Interviewer: The target is an SRPBCC family protein from Actinomycetota, with this sequence: MSEDETEATGSATTVISKPIGEVFDAISDITRMGEWSPECTAGRWIEGADGPAIGAKFEGDNVASMGPITLKKWTTTSEVTEFEPNETFEFMSAGYTRWRYDFIEREGKTVVTESFSYAPYTGWQGFVYGTVMRRHTSMVKGAQATLDHIKEVLES

The starting minibinder is: DDDDSDELIDLLRTIMDNVRESGIPDAAENLRIFEELIDAVRNPPPTNEAMLRRLAEIRSKVKAEQSKSPYLALAAYIIAGLARFIRRQQ

The two are predicted to dock like this:
Amino acid sequence: MSEDETEATGSATTVISKPIGEVFDAISDITRMGEWSPECTAGRWIEGADGPAIGAKFEGDNVASMGPITLKKWTTTSEVTEFEPNETFEFMSAGYTRWRYDFIEREGKTVVTESFSYAPYTGWQGFVYGTVMRRHTSMVKGAQATLDHIKEVLES
Amino acid sequence: DDDDSDELIDLLRTIMDNVRESGIPDAAENLRIFEELIDAVRNPPPTNEAMLRRLAEIRSKVKAEQSKSPYLALAAYIIAGLARFIRRQQ
Repeated sequence: MSEDETEATGSATTVISKPIGEVFDAISDITRMGEWSPECTAGRWIEGADGPAIGAKFEGDNVASMGPITLKKWTTTSEVTEFEPNETFEFMSAGYTRWRYDFIEREGKTVVTESFSYAPYTGWQGFVYGTVMRRHTSMVKGAQATLDHIKEVLES
Repeated sequence: DDDDSDELIDLLRTIMDNVRESGIPDAAENLRIFEELIDAVRNPPPTNEAMLRRLAEIRSKVKAEQSKSPYLALAAYIIAGLARFIRRQQ
């Protein structure tokens, strides 16, 4: 129970009525992130990568807003850090936030858990990202929304 | 590096871009408030008490505008949060 000394974390889970291979392939294809992420509007493989593999790098274009006010637009560079087909897909975003997907097959359906972790914000970053932008809450809600949208897309 | 106020300045500048792009008639007044906030952050007074006084002065200017601008509402929110942040500093 040393959460104050450890990384900030969050997670979301959903059940998708599709085979695990189909779900895994969709989620690990970061070029589709704009179809379901509330924050990421586009994704692209870079530096010679053309698909998910450990060490593959990609860019994501992102927007954070508060109501009608855009608070930040940015492009991240991310690197795939774990890739086990039908089990795990993980990447490190901007060298700071770890995003991870875990997949379990149950009775012909796929249980997907999306989780993230990052070093807690301190100082001015703590004020800007924690207090003003409420990034942790936004990321928790965004993770659930992403999974809900993936489920909707794949089951349609 | 470890305690860099540039993040706040970047946020304030991004909000100013929203103001410039918004087409509101009172853009100049809104921008002036954010310029004052940036100046206070970049060139802070020597003590926390003096900084809190400067923030109160800027907040008074926001209140005097009495506009329906969402940008000034956000400025007031940021000023209040910044004052609390400063009070927690040593």

All structures and binding effects here are predicted by computation rather than measured.

The first candidate makes the binder substitutions I15F and I78N. What happens?

Designer: It comes out far behind the starting design, our baseline, in the prediction. I15 in helix 1 rests against target I69, and I78 in helix 4 against target V132. The candidate cannot be placed reliably on the target. A bulky ring or a polar amide may disrupt this hydrophobic packing, but their effects cannot be separated.

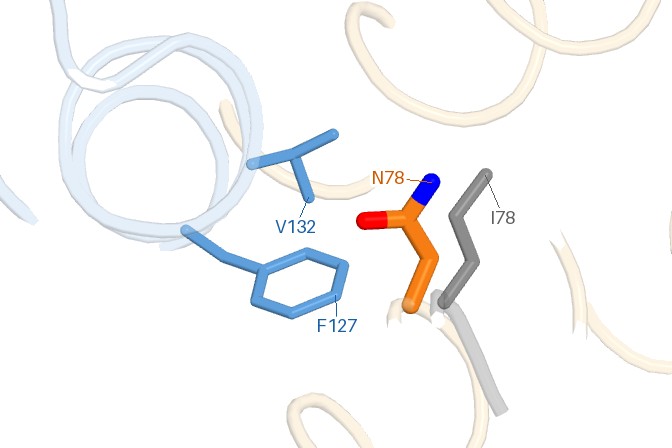
I78N is overlaid on the earlier pose near target F127 and V132, with the old side chain gray, the new one orange and target residues blue. Dashes in these pictures mark polar contacts in a single prediction; the text follows the consensus of the predictions, so the two can differ.

Interviewer: What about S5Y with P70F?

Designer: That pair is far inferior by the score. In the baseline, S5 lies against target W124, and P70 just grazes target I69. With both aromatic rings present, no dependable binding arrangement emerges, so the cause stays open.

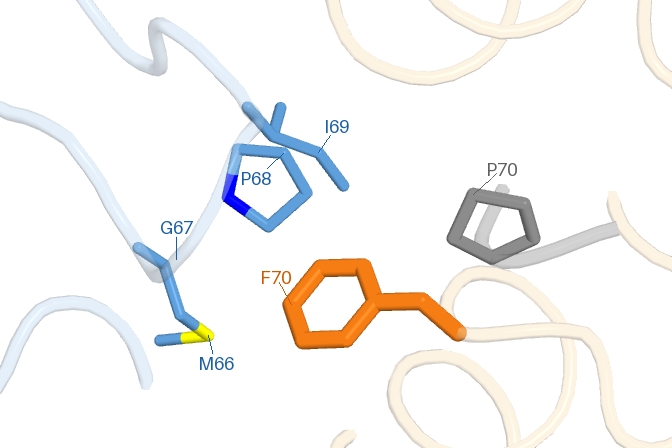
P70F is shown with target M66, G67, P68 and I69.

Interviewer: How does N18Q fare?

Designer: The predicted effect is large and positive, making this the baseline. Glutamine keeps asparagine's hydrogen bond from helix 1 to the backbone of target T70 and still packs there, though it leaves target I69. Elsewhere, binder E7 gains a salt bridge to target K72, and binder L11 reaches target M133. The extra methylene may let the helix settle better while preserving the hydrogen bond.

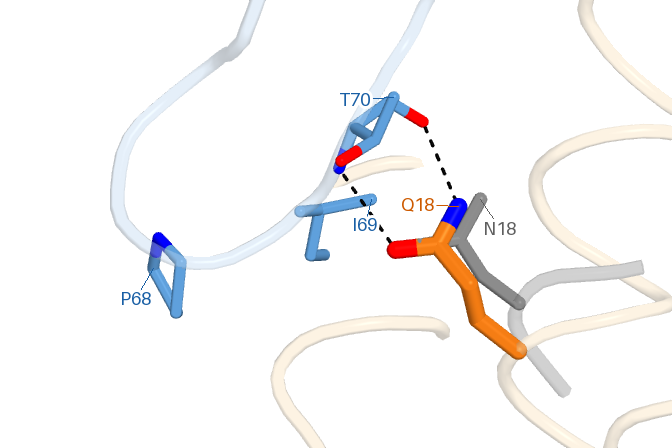
N18Q is shown with target P68, I69 and T70.

Interviewer: And Y71V in the binder?

Designer: It is expected to be a much weaker binder. The tyrosine in helix 4 leans on target I69, and with valine the complex becomes uncertain. A short, beta-branched side chain may reach poorly or sit badly in this helix.

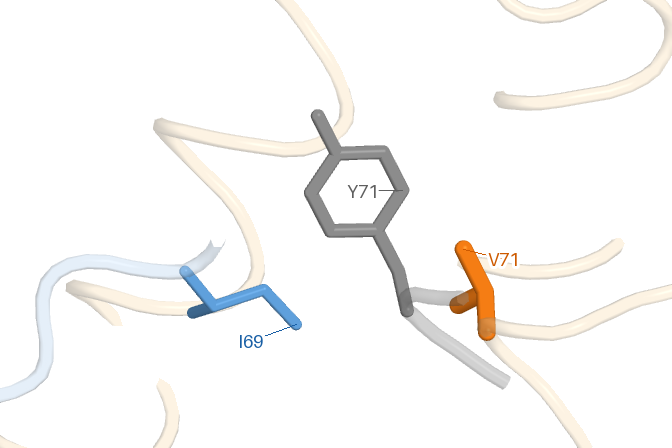
Y71V appears beside target I69.

Interviewer: What do Q18I and N30S do together?

Designer: They fall far behind in the prediction, with no trustworthy placement. Isoleucine's side chain cannot make Q18's hydrogen bond to the backbone of target T70. That is a plausible cause, although N30 in helix 2, which has no consistent target contact, could matter to the fold.

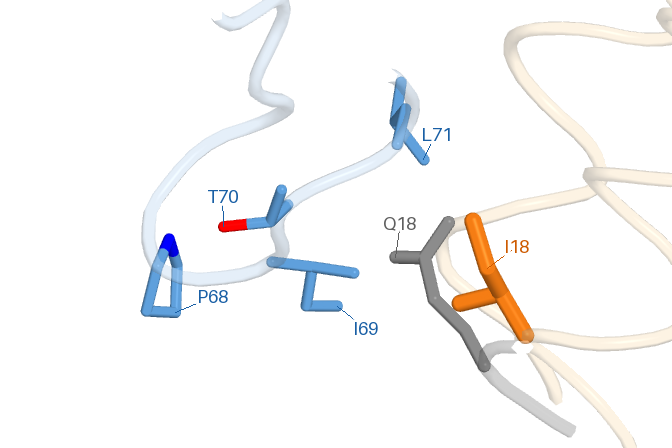
Q18I is shown with target P68, I69, T70 and L71.

Interviewer: What comes of I24E with P70K?

Designer: This candidate is superior by the score, and both substitutions carry forward. Where proline only brushed target I69, lysine lies against target P68 and I69, probably using its long hydrocarbon stem. Binder position 24, in a loop, makes no lasting target contact before or after. The added packing suggests lysine helps, but glutamate may contribute too.

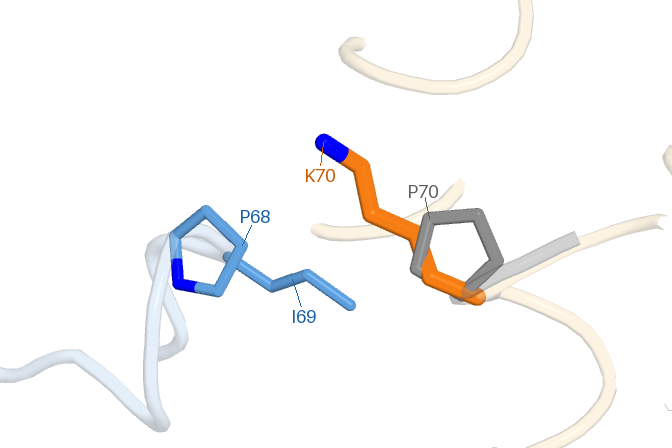
P70K appears beside target P68 and I69.

Interviewer: How about E7D and L11M, both in helix 1?

Designer: They come out ahead in the prediction and join the baseline. D7 keeps the packing against target V128 and Y129 and the hydrogen bond to Y129, but loses the salt bridge to target K72. M11 meets target L71, V132 and M133, as leucine did, while binder Y77 gains contact with V132. Flexible methionine may fit this hydrophobic patch better, though neither substitution is tested alone.

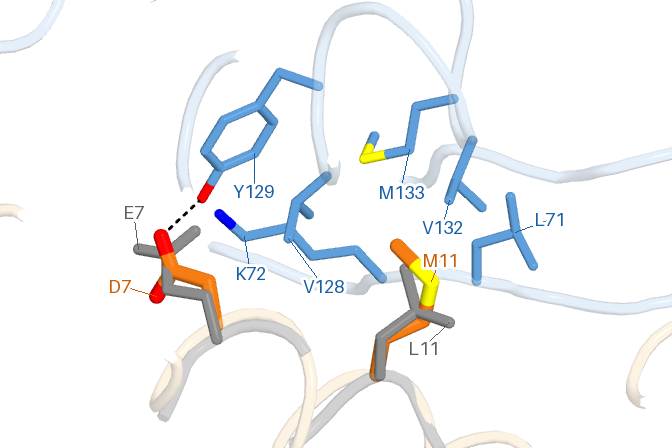
L11M and E7D are shown with target L71, K72, V128, Y129, V132 and M133.

Interviewer: What happens with D3P and L74V?

Designer: The predicted effect is negative. D3, in a loop, touches target G123 and W124 and hydrogen-bonds to the backbone of W124 and Q125. Proline holds none of these contacts. In helix 4, valine retains leucine's partners, target M66 and I69, so the loop change looks the likelier cause.

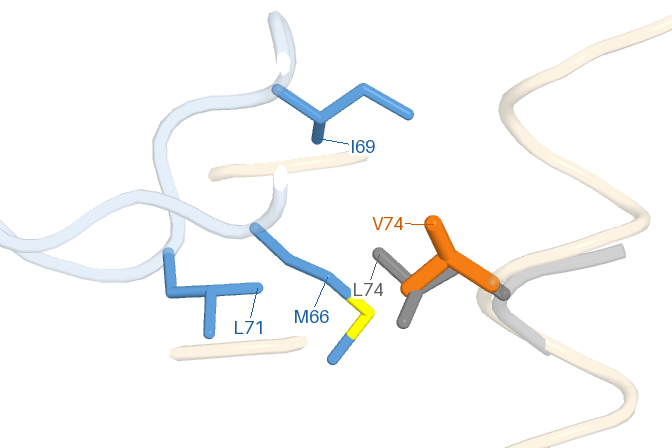
L74V is shown with target M66, I69 and L71.

Interviewer: And L82K by itself?

Designer: A much weaker binder is expected. Both side chains reach from helix 4 to target W124 and F127. The partners stay the same, so the penalty probably comes from placing a charge where leucine offered a nonpolar surface to the two rings.

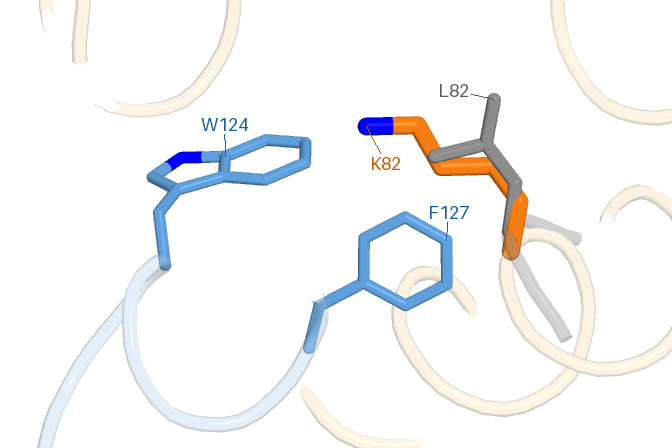
L82K appears beside target W124 and F127.

Interviewer: What does S5I do?

Designer: It is inferior by the score. Isoleucine still touches target W124, but binder D7 loses target V128, and binder M11 loses target M133. A branched hydrophobic group here may nudge helix 1 away from its other partners.

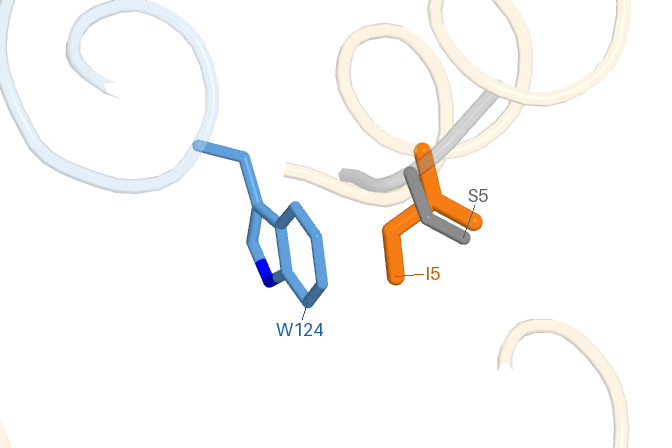
S5I is shown with target W124.

Interviewer: How does D2F with Y77H compare?

Designer: It lands far behind the baseline in the prediction. Neither residue at binder loop position 2 engages the target consistently. In helix 4, histidine keeps tyrosine's packing against target M66 and V132, but its hydrogen bond goes to the backbone of target V132 instead of T131. Tyrosine's longer reach may suit this site, though an exposed phenylalanine could also be costly.

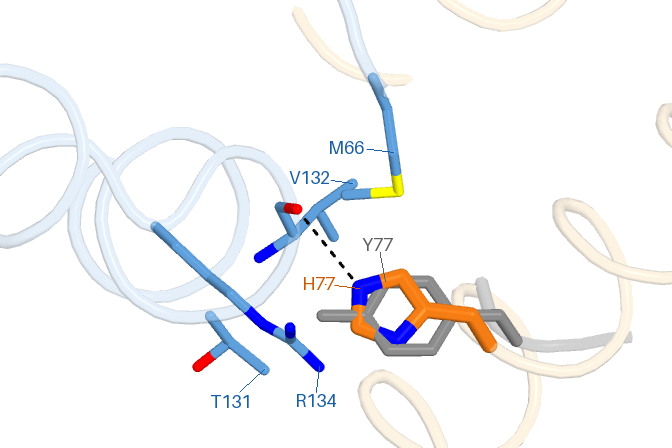
Y77H is shown with target M66, T131, V132 and R134.

Interviewer: What about D7E with Q18Y?

Designer: The predicted effect is strongly negative, and the binder's position is left uncertain. Baseline D7 hydrogen-bonds to target Y129, as glutamate did in earlier designs. Suspicion therefore falls more on Q18Y, whose large ring may be unable to reproduce glutamine's bond to the backbone of target T70.

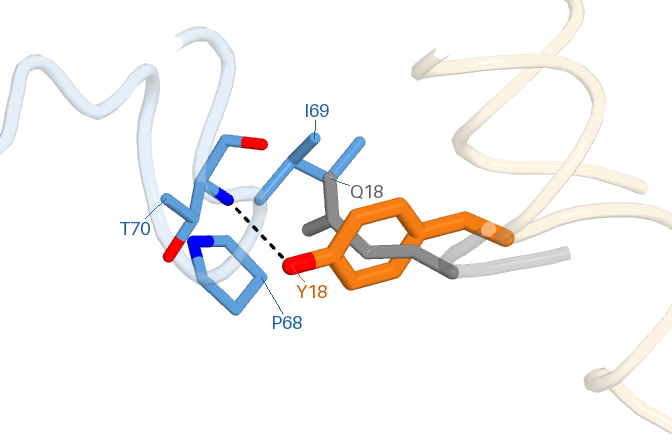
Q18Y appears with target P68, I69 and T70.

Interviewer: And S5F with K70R?

Designer: By the score, this candidate is far inferior. Arginine keeps lysine's contacts with target P68 and I69, and phenylalanine stays against target W124. Binder M11 again loses target M133, as with S5I, which hints at position 5 without clearing arginine.

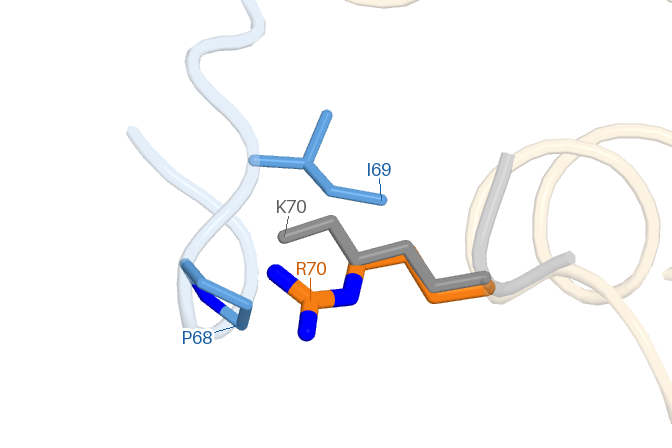
K70R is shown with target P68 and I69.

Interviewer: What follows from S5R and Y71N?

Designer: The prediction is about level, so the baseline stays. Arginine still meets target W124, while asparagine only skims target I69. Binder D4 gains contact with target Q125 and a hydrogen bond to target Y129, and binder D7 forms a salt bridge with target K72. However, D7 loses target V128, and binder M11 and Y77 lose target V132. These changes may cancel out. In this combination, at least, position 5 accepts a long side chain and position 71 manages without a ring.

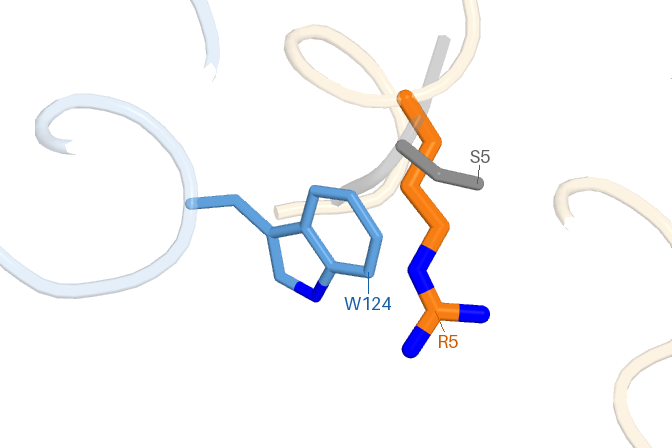
S5R appears beside target W124.

Interviewer: How do D4L and S5W fare?

Designer: They come out far behind in the prediction. Leucine in the loop rests on target W124, which aspartate hardly reached, but tryptophan loses serine's steady contact there. Binder M11 also loses target M133. This fits the idea that hydrophobic bulk at position 5 disturbs helix 1, although D4L may share the blame.

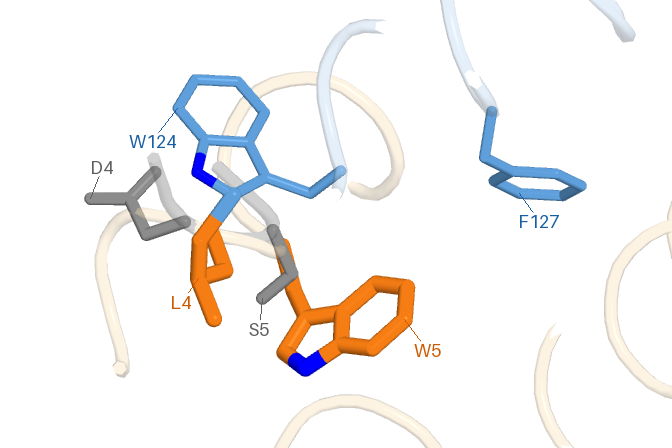
D4L and S5W are shown with target W124 and F127.

Interviewer: Which design is best overall?

Designer: The one carrying E7D, L11M, N18Q, I24E and P70K, which is expected to be a much stronger binder than the start and has a confidently modelled interface. Its sequence is: DDDDSDDLIDMLRTIMDQVRESGEPDAAENLRIFEELIDAVRNPPPTNEAMLRRLAEIRSKVKAEQSKSKYLALAAYIIAGLARFIRRQQ

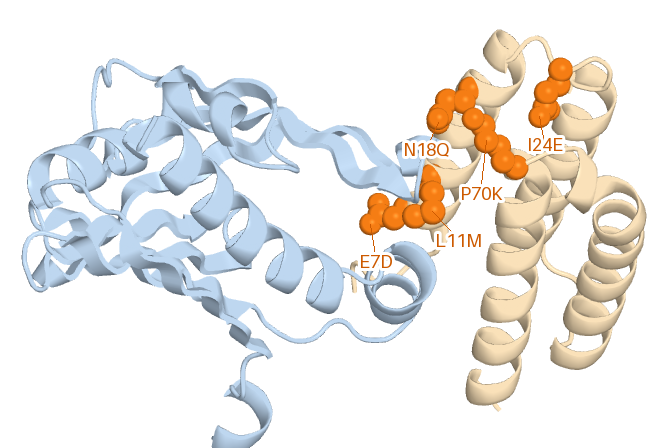
The final complex shows the target in pale blue and the binder in pale orange, with side chains that differ from the start as orange spheres.

Interviewer: What does this target want from a binder?

Designer: The predictions favor a largely hydrophobic face built from helices 1 and 4. Binder L8, L82 and F85 cover the aromatic patch at target W124 and F127, while binder M11 meets target L71, V132 and M133. Binder T14, I15, K70, Y71 and L74 supply packing along the target stretch from M66 to L71.

Around that face, they favor polar groups with suitable reach. Binder Q18 bonds to the target backbone at T70, binder Y77 at T131, and binder D3 at W124 and Q125, while an acidic residue at binder position 7 bonds to target Y129. Glutamine at 18 has the clearest support, since it is the only gain isolated to one substitution.

The predictions argue against lysine at binder position 82, valine at 71 and hydrophobic replacements for S5. With less certainty, because the substitutions come in pairs, they also favor keeping binder D3, I15, Y77 and I78.